Engineer: How does a helix grip a surface where oily side chains and exposed loop backbone lie among acidic groups? That is the problem at this site on a DUF6197 family protein from Streptomyces.

The target sequence is MADIDIPAVLDQAAAHIDRVGWHQGSLYDPTQSDKAVIDCPVCAMGAINVALHGTPLFPNVQGEASTLEIVAVIENFLDLPGEGEDLPGWNDEPGRTQAGVTDALRDTADSLRYVGHEPAAAGDGGAA

The starting binder, a 63-residue minibinder, is MRRRRRLRSKLRRIRYLLQSFLENLKMAIREFKKSKSTSGEELIESIKDITDNFIISVSRALN

Analyst: Every structure and binding outcome here is an in silico prediction, with nothing measured. The binder's first helix runs along the site, and its second meets the target around Val61.

Engineer: The first candidate changes binder arginine 6 to asparagine. Arg6 has no lasting contact with the target.

Analyst: The replacement is predicted to be neutral. Asn6 only grazes the target's Gly84, and the starting design remains the current lead.

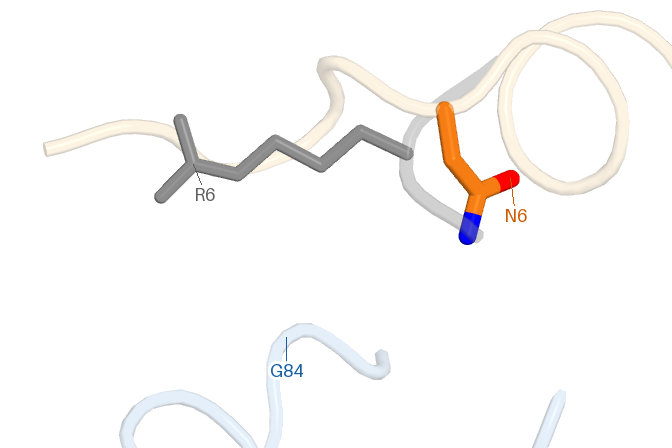
Arginine 6 to asparagine near Gly84, with the old side chain gray, the new one orange and target residues blue. In every panel, a dashed line is a polar contact in that particular model; the discussion ignores those that don't recur across predictions.

Engineer: What about arginine 6 to glutamine, serine 20 to methionine and asparagine 53 to tyrosine? Ser20 touches the target's Leu57 and hydrogen bonds to the Phe58 backbone. Asn53, in the second helix, meets Asn60 and Val61, bonding to the latter's backbone.

Analyst: Predicted binding is far weaker, and no reliable pose emerges. Larger side chains may crowd those backbone contacts, but no single replacement can be blamed.

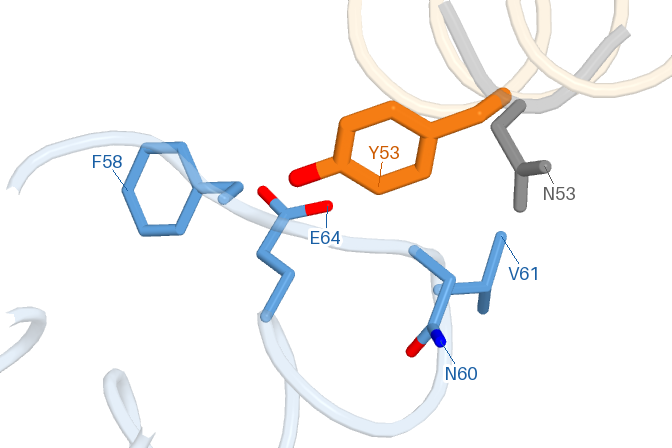
Asparagine 53 to tyrosine, with target Phe58, Asn60, Val61 and Glu64.

Engineer: And tyrosine 16 to valine? Tyr16 lies against the target's Ser26, Leu27, Cys43, Met45 and Pro88, and hydrogen bonds to Asp92.

Analyst: That is predicted to be strongly deleterious. Val16 reaches only Leu27, and binder Glu23 loses touch with Val37. Valine is probably too short to fill this hydrophobic pocket.

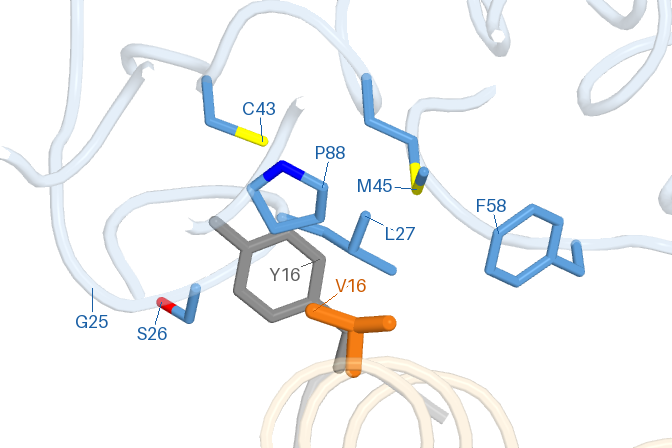
Tyrosine 16 to valine, among target Ser26, Leu27, Met45 and Pro88.

Engineer: Binder Arg12 rests on the target's Pro88 and Gly89 and forms a salt bridge with Asp92. What does arginine 12 to lysine do?

Analyst: It greatly weakens predicted binding. Lys12 keeps Gly89 and the salt bridge but loses Pro88. Elsewhere, binder Ser20 gains contact with Phe58, while Arg2 loses its bond to the Gly82 backbone. Charge alone seems insufficient, and arginine's broad, flat end may matter.

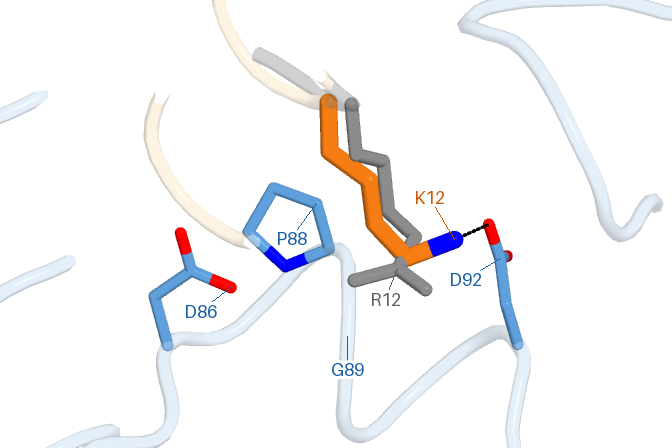
Arginine 12 to lysine, with target Asp86, Pro88, Gly89 and Asp92.

Engineer: Take arginine 6 to glutamate, arginine 12 to glutamate and asparagine 53 to lysine, at the free position, the Asp92 partner and the Val61 partner respectively.

Analyst: The set is predicted to be highly deleterious, leaving the binder's placement uncertain. Repulsion between Glu12 and the target's acids is plausible, though the other replacements could contribute.

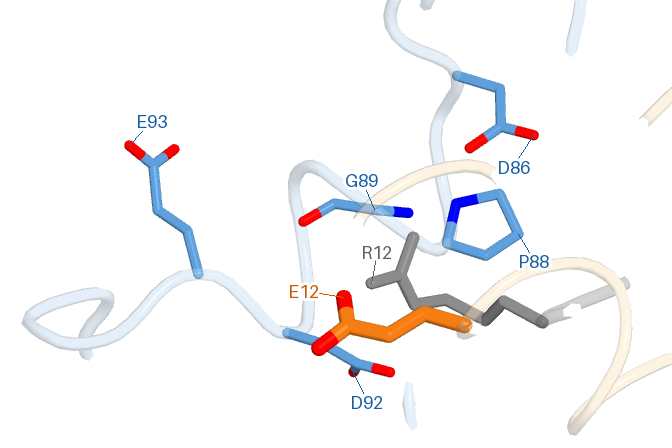
Arginine 12 to glutamate, near target Asp86, Asp92 and Glu93.

Engineer: How does isoleucine 56 to leucine fare? Ile56, in the second helix, touches the target's Val61.

Analyst: Predicted binding falls sharply. Leu56 still meets Val61, but binder Asn53 loses its backbone hydrogen bond there. Different branching may shift the helix, although the contacts hardly explain so large a drop.

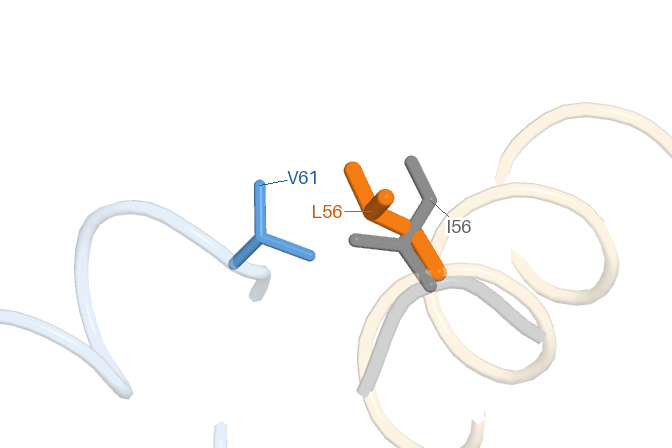
Isoleucine 56 to leucine, beside target Val61.

Engineer: Consider tyrosine 16 to aspartate, leucine 17 to arginine and serine 20 to lysine. Tyr16 occupies the pocket, Leu17 leans on the target's Phe58, and Ser20 contacts Leu57 and the Phe58 backbone.

Analyst: Predicted binding is much weaker, with no trustworthy arrangement of the complex. Together they push charges against a largely nonpolar surface, where shedding water is likely to be costly.

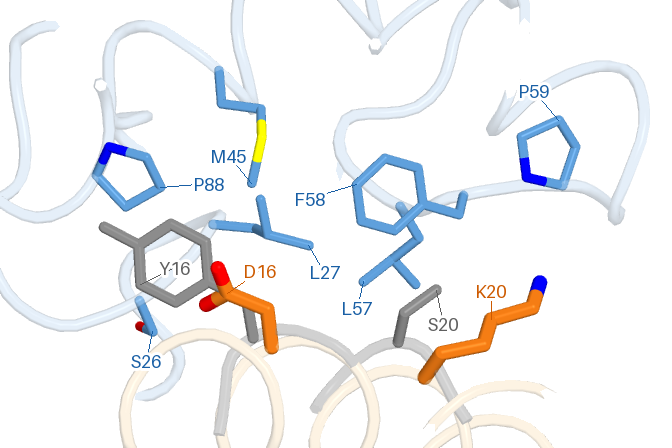
Tyrosine 16 to aspartate and serine 20 to lysine, with target Leu27, Met45, Leu57 and Phe58.

Engineer: What of arginine 5 to methionine, glutamine 19 to serine and serine 20 to arginine? Arg5 bonds to the target's Glu83 backbone, lies along Gly84 and pairs with Glu85. Gln19 hydrogen bonds to Ser26 and the backbone of Leu27 and Tyr28, while Ser20 sits by Leu57 and Phe58.

Analyst: This candidate is predicted to be severely deleterious, and its pose is unresolved. Ser19 may be too short for those bonds, or Arg20 too bulky, but their effects cannot be separated.

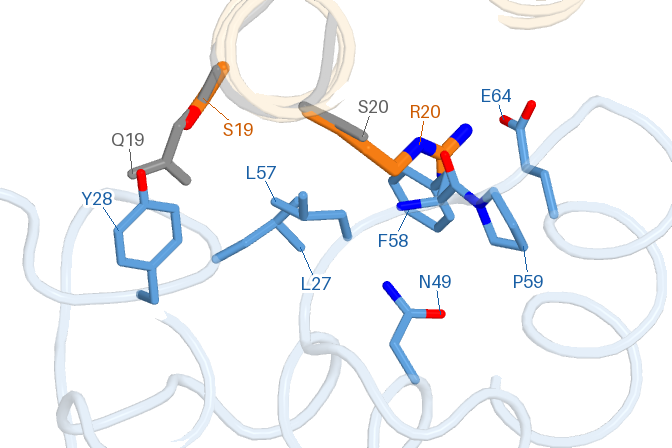
Serine 20 to arginine and glutamine 19 to serine, laid onto the earlier design's pose, near target Leu27, Tyr28, Leu57 and Phe58.

Engineer: Suppose we change arginine 6 to isoleucine, where the arginine has no regular partner.

Analyst: Predicted binding is essentially unchanged. Ile6 finds no partner either, suggesting this position contributes little.

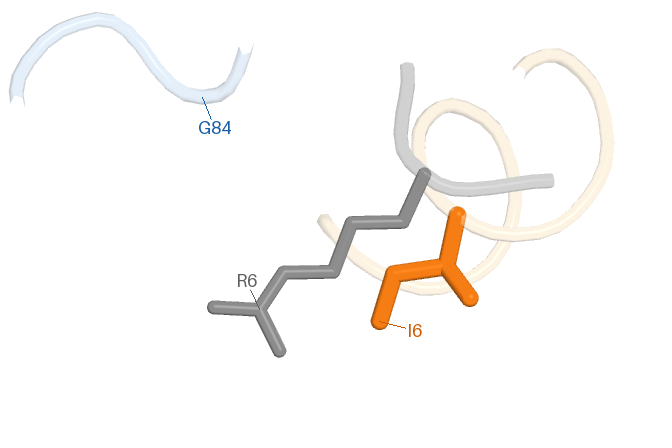
Arginine 6 to isoleucine, near target Gly84.

Engineer: Now serine 9 to alanine, arginine 13 to leucine and arginine 15 to glutamine. Ser9 brushes the target's Asp86, Arg13 forms a salt bridge with Glu64, and Arg15 skims Gly25.

Analyst: The combination is predicted to be deleterious. Ala9 settles against Asp86, Leu13 meets Met45, and Gln15 makes no consistent contact. Losing the Glu64 pairing, or positive charge near an acidic surface, may outweigh the new packing.

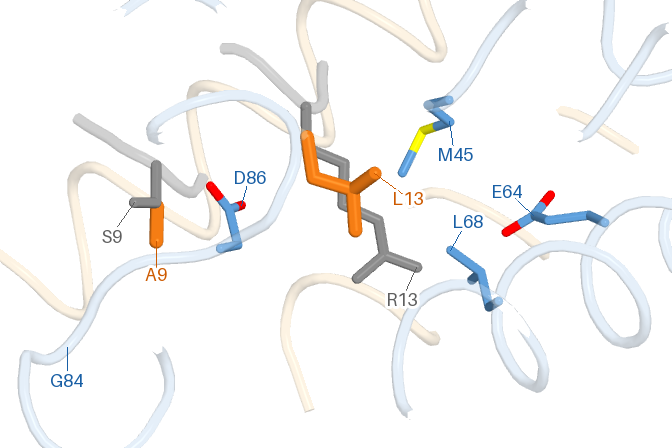
Arginine 13 to leucine and serine 9 to alanine, with target Met45, Glu64 and Asp86.

Engineer: How about arginine 5 to methionine, glutamate 23 to asparagine and isoleucine 56 to valine? Arg5 engages target residues Glu83 to Glu85, Glu23 bonds to Tyr28 and touches Val37 and Leu57, and Ile56 meets Val61.

Analyst: Predicted binding is weaker. Met5 retains only Gly84, Asn23 holds Tyr28 and Leu57 but misses Val37, and Val56 stays on Val61. Binder Ser20 gains Phe58 packing, and Arg2 loses its backbone bond. Reduced reach may be the shared cost, though none is isolated.

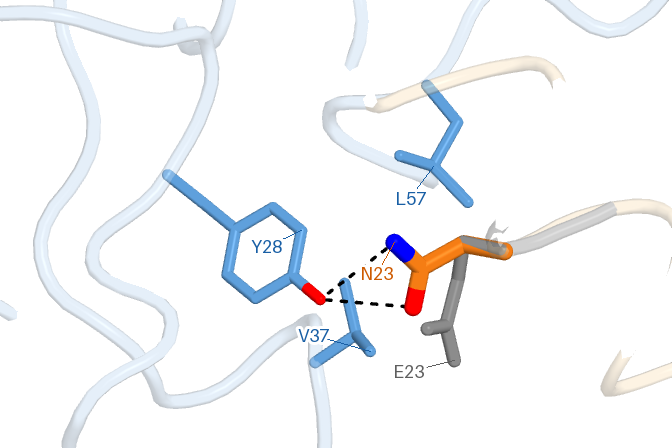
Glutamate 23 to asparagine, with target Tyr28, Val37 and Leu57.

Engineer: Another candidate combines arginine 2 to leucine, arginine 6 to asparagine and tyrosine 16 to phenylalanine. Arg2, in a loop, bonds to the target's Gly82 backbone, Arg6 is free, and Tyr16 spans the pocket to Asp92.

Analyst: Together they are predicted to be neutral. Leu2 and Asn6 stay clear of the target, while Phe16 preserves the pocket contacts without the Asp92 bond. Neither that bond nor Arg2's appears essential.

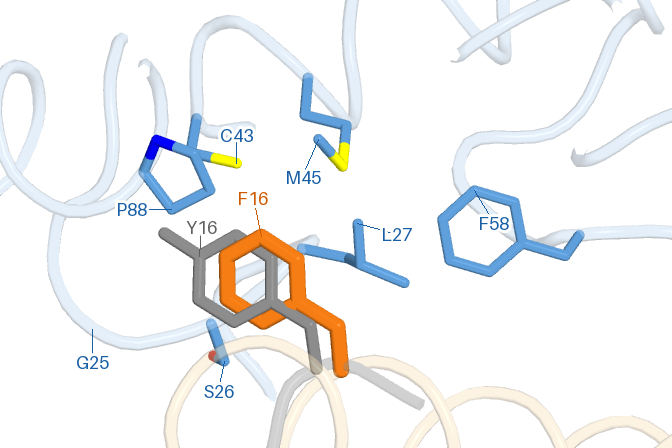
Tyrosine 16 to phenylalanine, among target Ser26, Leu27, Cys43, Met45 and Pro88.

Engineer: And arginine 5 to serine alone? Arg5 has the Glu83 backbone bond, Gly84 contact and Glu85 salt bridge.

Analyst: Predicted binding stays about level. Ser5 hydrogen bonds to the target's Gly84 backbone instead. The salt bridge at this edge is probably exposed to water and worth little.

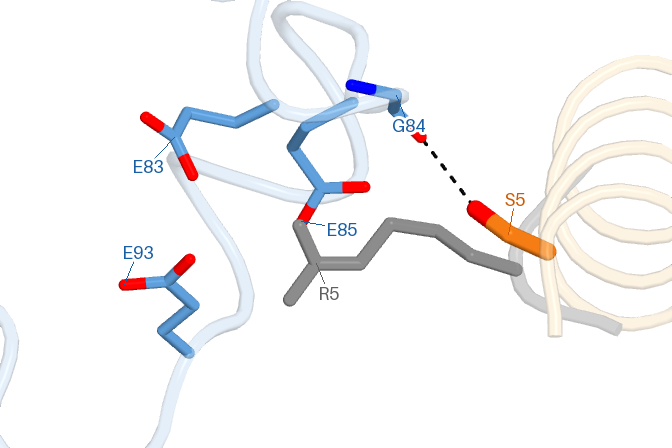
Arginine 5 to serine, with target Glu83, Gly84 and Glu85.

Engineer: What follows from leucine 17 to methionine? Leu17 sits against the target's Phe58.

Analyst: A large loss in predicted binding. Met17 leaves Phe58 and only grazes Glu64. Binder Arg13 gains a salt bridge with Asp86, but Tyr16 loses Met45, and Arg2 and Asn53 lose their backbone bonds. Leucine's branched shape may seat the whole helix.

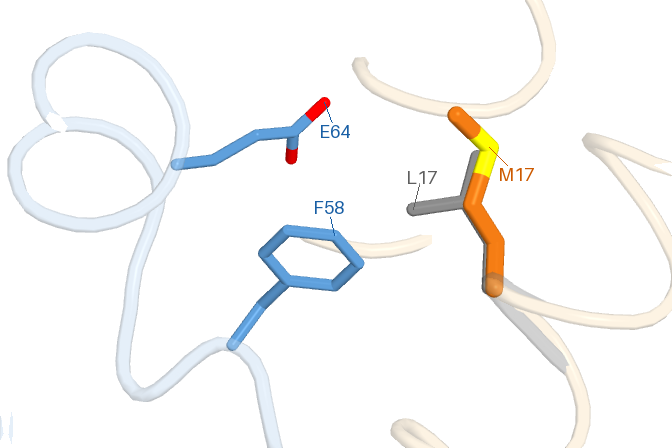
Leucine 17 to methionine, with target Phe58 and Glu64.

Engineer: Binder Asn24 hydrogen bonds to the target's Phe58 backbone. What about asparagine 24 to valine?

Analyst: It is predicted to be deleterious. Val24 trades that bond for contact with Leu57, and Arg2's bond disappears too. Valine, short and poorly suited to helices, may not repay the exchange.

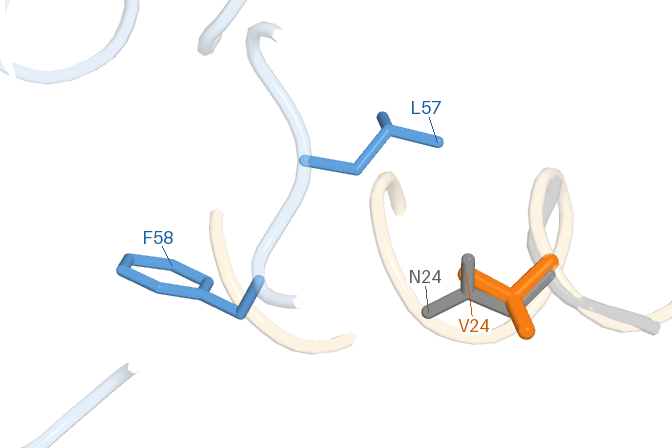
Asparagine 24 to valine, with target Leu57 and Phe58.

Engineer: Then tyrosine 16 to leucine, replacing the ring that contacts Ser26, Leu27, Cys43, Met45, Pro88 and Asp92?

Analyst: Predicted binding is stronger, and this becomes the current lead. Leu16 keeps the target's Ser26, Leu27 and Pro88 and gives up the rest. It reaches farther than valine and may fit more easily than a ring, though the contacts alone do not explain the gain.

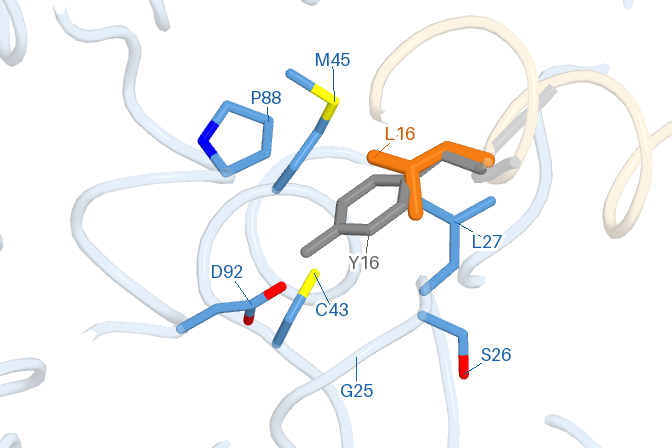
Tyrosine 16 to leucine, with target Ser26, Leu27, Met45, Pro88 and Asp92.

Engineer: On that lead, take serine 9 to threonine, arginine 13 to histidine and asparagine 24 to leucine. The old residues respectively brush Asp86, pair with Glu64 and bond to the Phe58 backbone.

Analyst: The set is predicted to be beneficial, so all three join Leu16 in the current lead. Thr9 rests against the target's Asp86, and Leu24 against Leu57. His13 meets Phe58 and Leu68 while hydrogen bonding to Glu64. Histidine may supply both packing and polarity, and leucine suits a helix better than valine, but the credit belongs to the group.

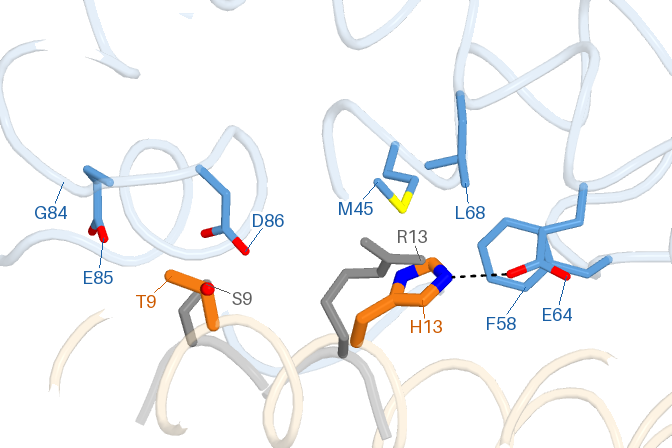
Arginine 13 to histidine and serine 9 to threonine, with target Phe58, Glu64, Leu68 and Asp86.

Engineer: What does glutamate 23 to glutamine do? Glu23 bonds to the target's Tyr28 and touches Val37 and Leu57.

Analyst: It is predicted to be neutral, so Glu23 stays. Gln23 preserves those contacts and adds packing against Tyr28. Length and hydrogen bonding seem to matter more than charge.

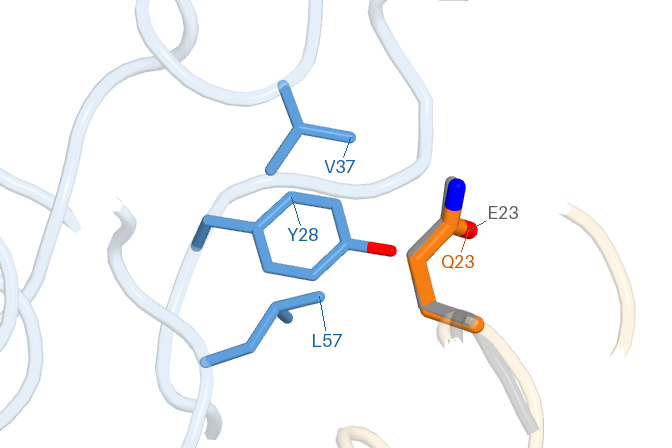
Glutamate 23 to glutamine, with target Tyr28, Val37 and Leu57.

Engineer: And arginine 15 to tyrosine, glutamine 19 to tryptophan and asparagine 53 to threonine? Arg15 has no stable contact here, Gln19 bonds along the target's Ser26 to Tyr28, and Asn53 holds Asn60 and Val61.

Analyst: Predicted binding is far weaker than the current lead's. Tyr15 skims Gly25, and Trp19 spreads over Ser26, Leu27, Tyr28, Pro30 and Leu57 without the hydrogen bonds. Thr53 retains only Asn60. Binder Thr9 gains Glu85, but His13 loses Phe58 and Glu23 loses Val37. Added surface apparently fails to offset the lost bonds, though the cause cannot be pinned to one position.

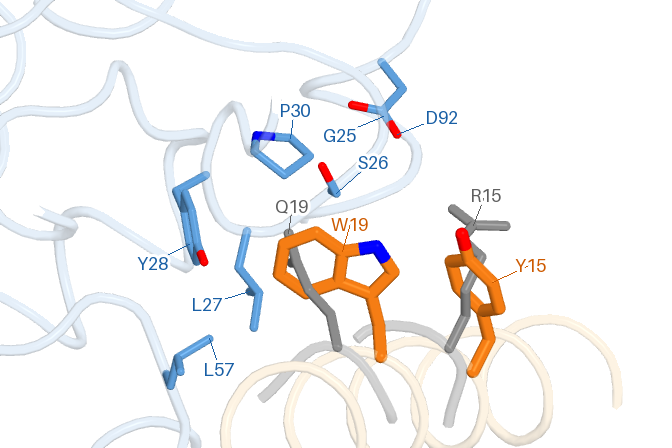
Glutamine 19 to tryptophan and arginine 15 to tyrosine, with target Gly25, Ser26, Leu27, Tyr28 and Pro30.

Engineer: Which design comes out best overall?

Analyst: The one carrying Thr9, His13, Leu16 and Leu24. Its predicted binding is stronger than the starting design's, and its interface is modelled with confidence.

Its sequence is MRRRRRLRTKLRHIRLLLQSFLELLKMAIREFKKSKSTSGEELIESIKDITDNFIISVSRALN

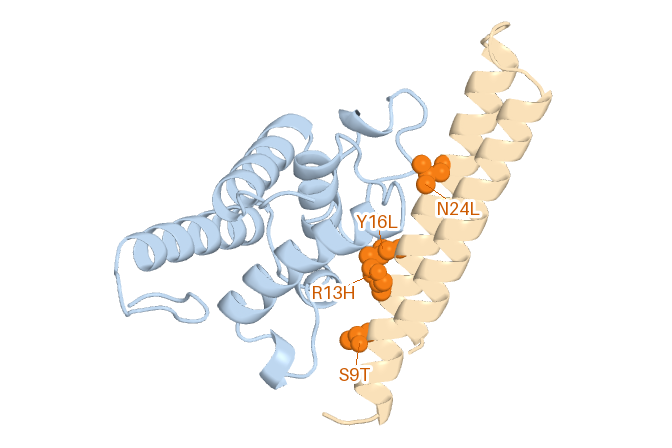
The final complex, with the target pale blue, the binder pale orange and side chains that differ from the start as orange spheres.

Engineer: So what does this target want from a binder?

Analyst: The predictions favor a hydrophobic center, with binder Leu16 against the target's Leu27 and Pro88, Leu17 against Phe58, and Ile56 against Val61. Arg12 should cover Pro88 and Gly89 beside the acidic residues, which in the final design means salt bridges to Glu85 and Asp86. Thr9, His13 and Leu24 are favored as a set.

Evidence from combined replacements supports keeping Gln19, a small Ser20 and Asn53 for hydrogen bonds to the target's backbone. Position 23 accepts glutamate or glutamine, while positions 2, 5 and 6 appear tolerant.

The predictions disfavor valine at 16 or 24 and, less certainly, charges in the nonpolar center or bulk at 19 and 20. They also warn against seemingly mild swaps, namely lysine at 12, methionine at 17 and leucine at 56, where side-chain shape appears to count as much as chemical class.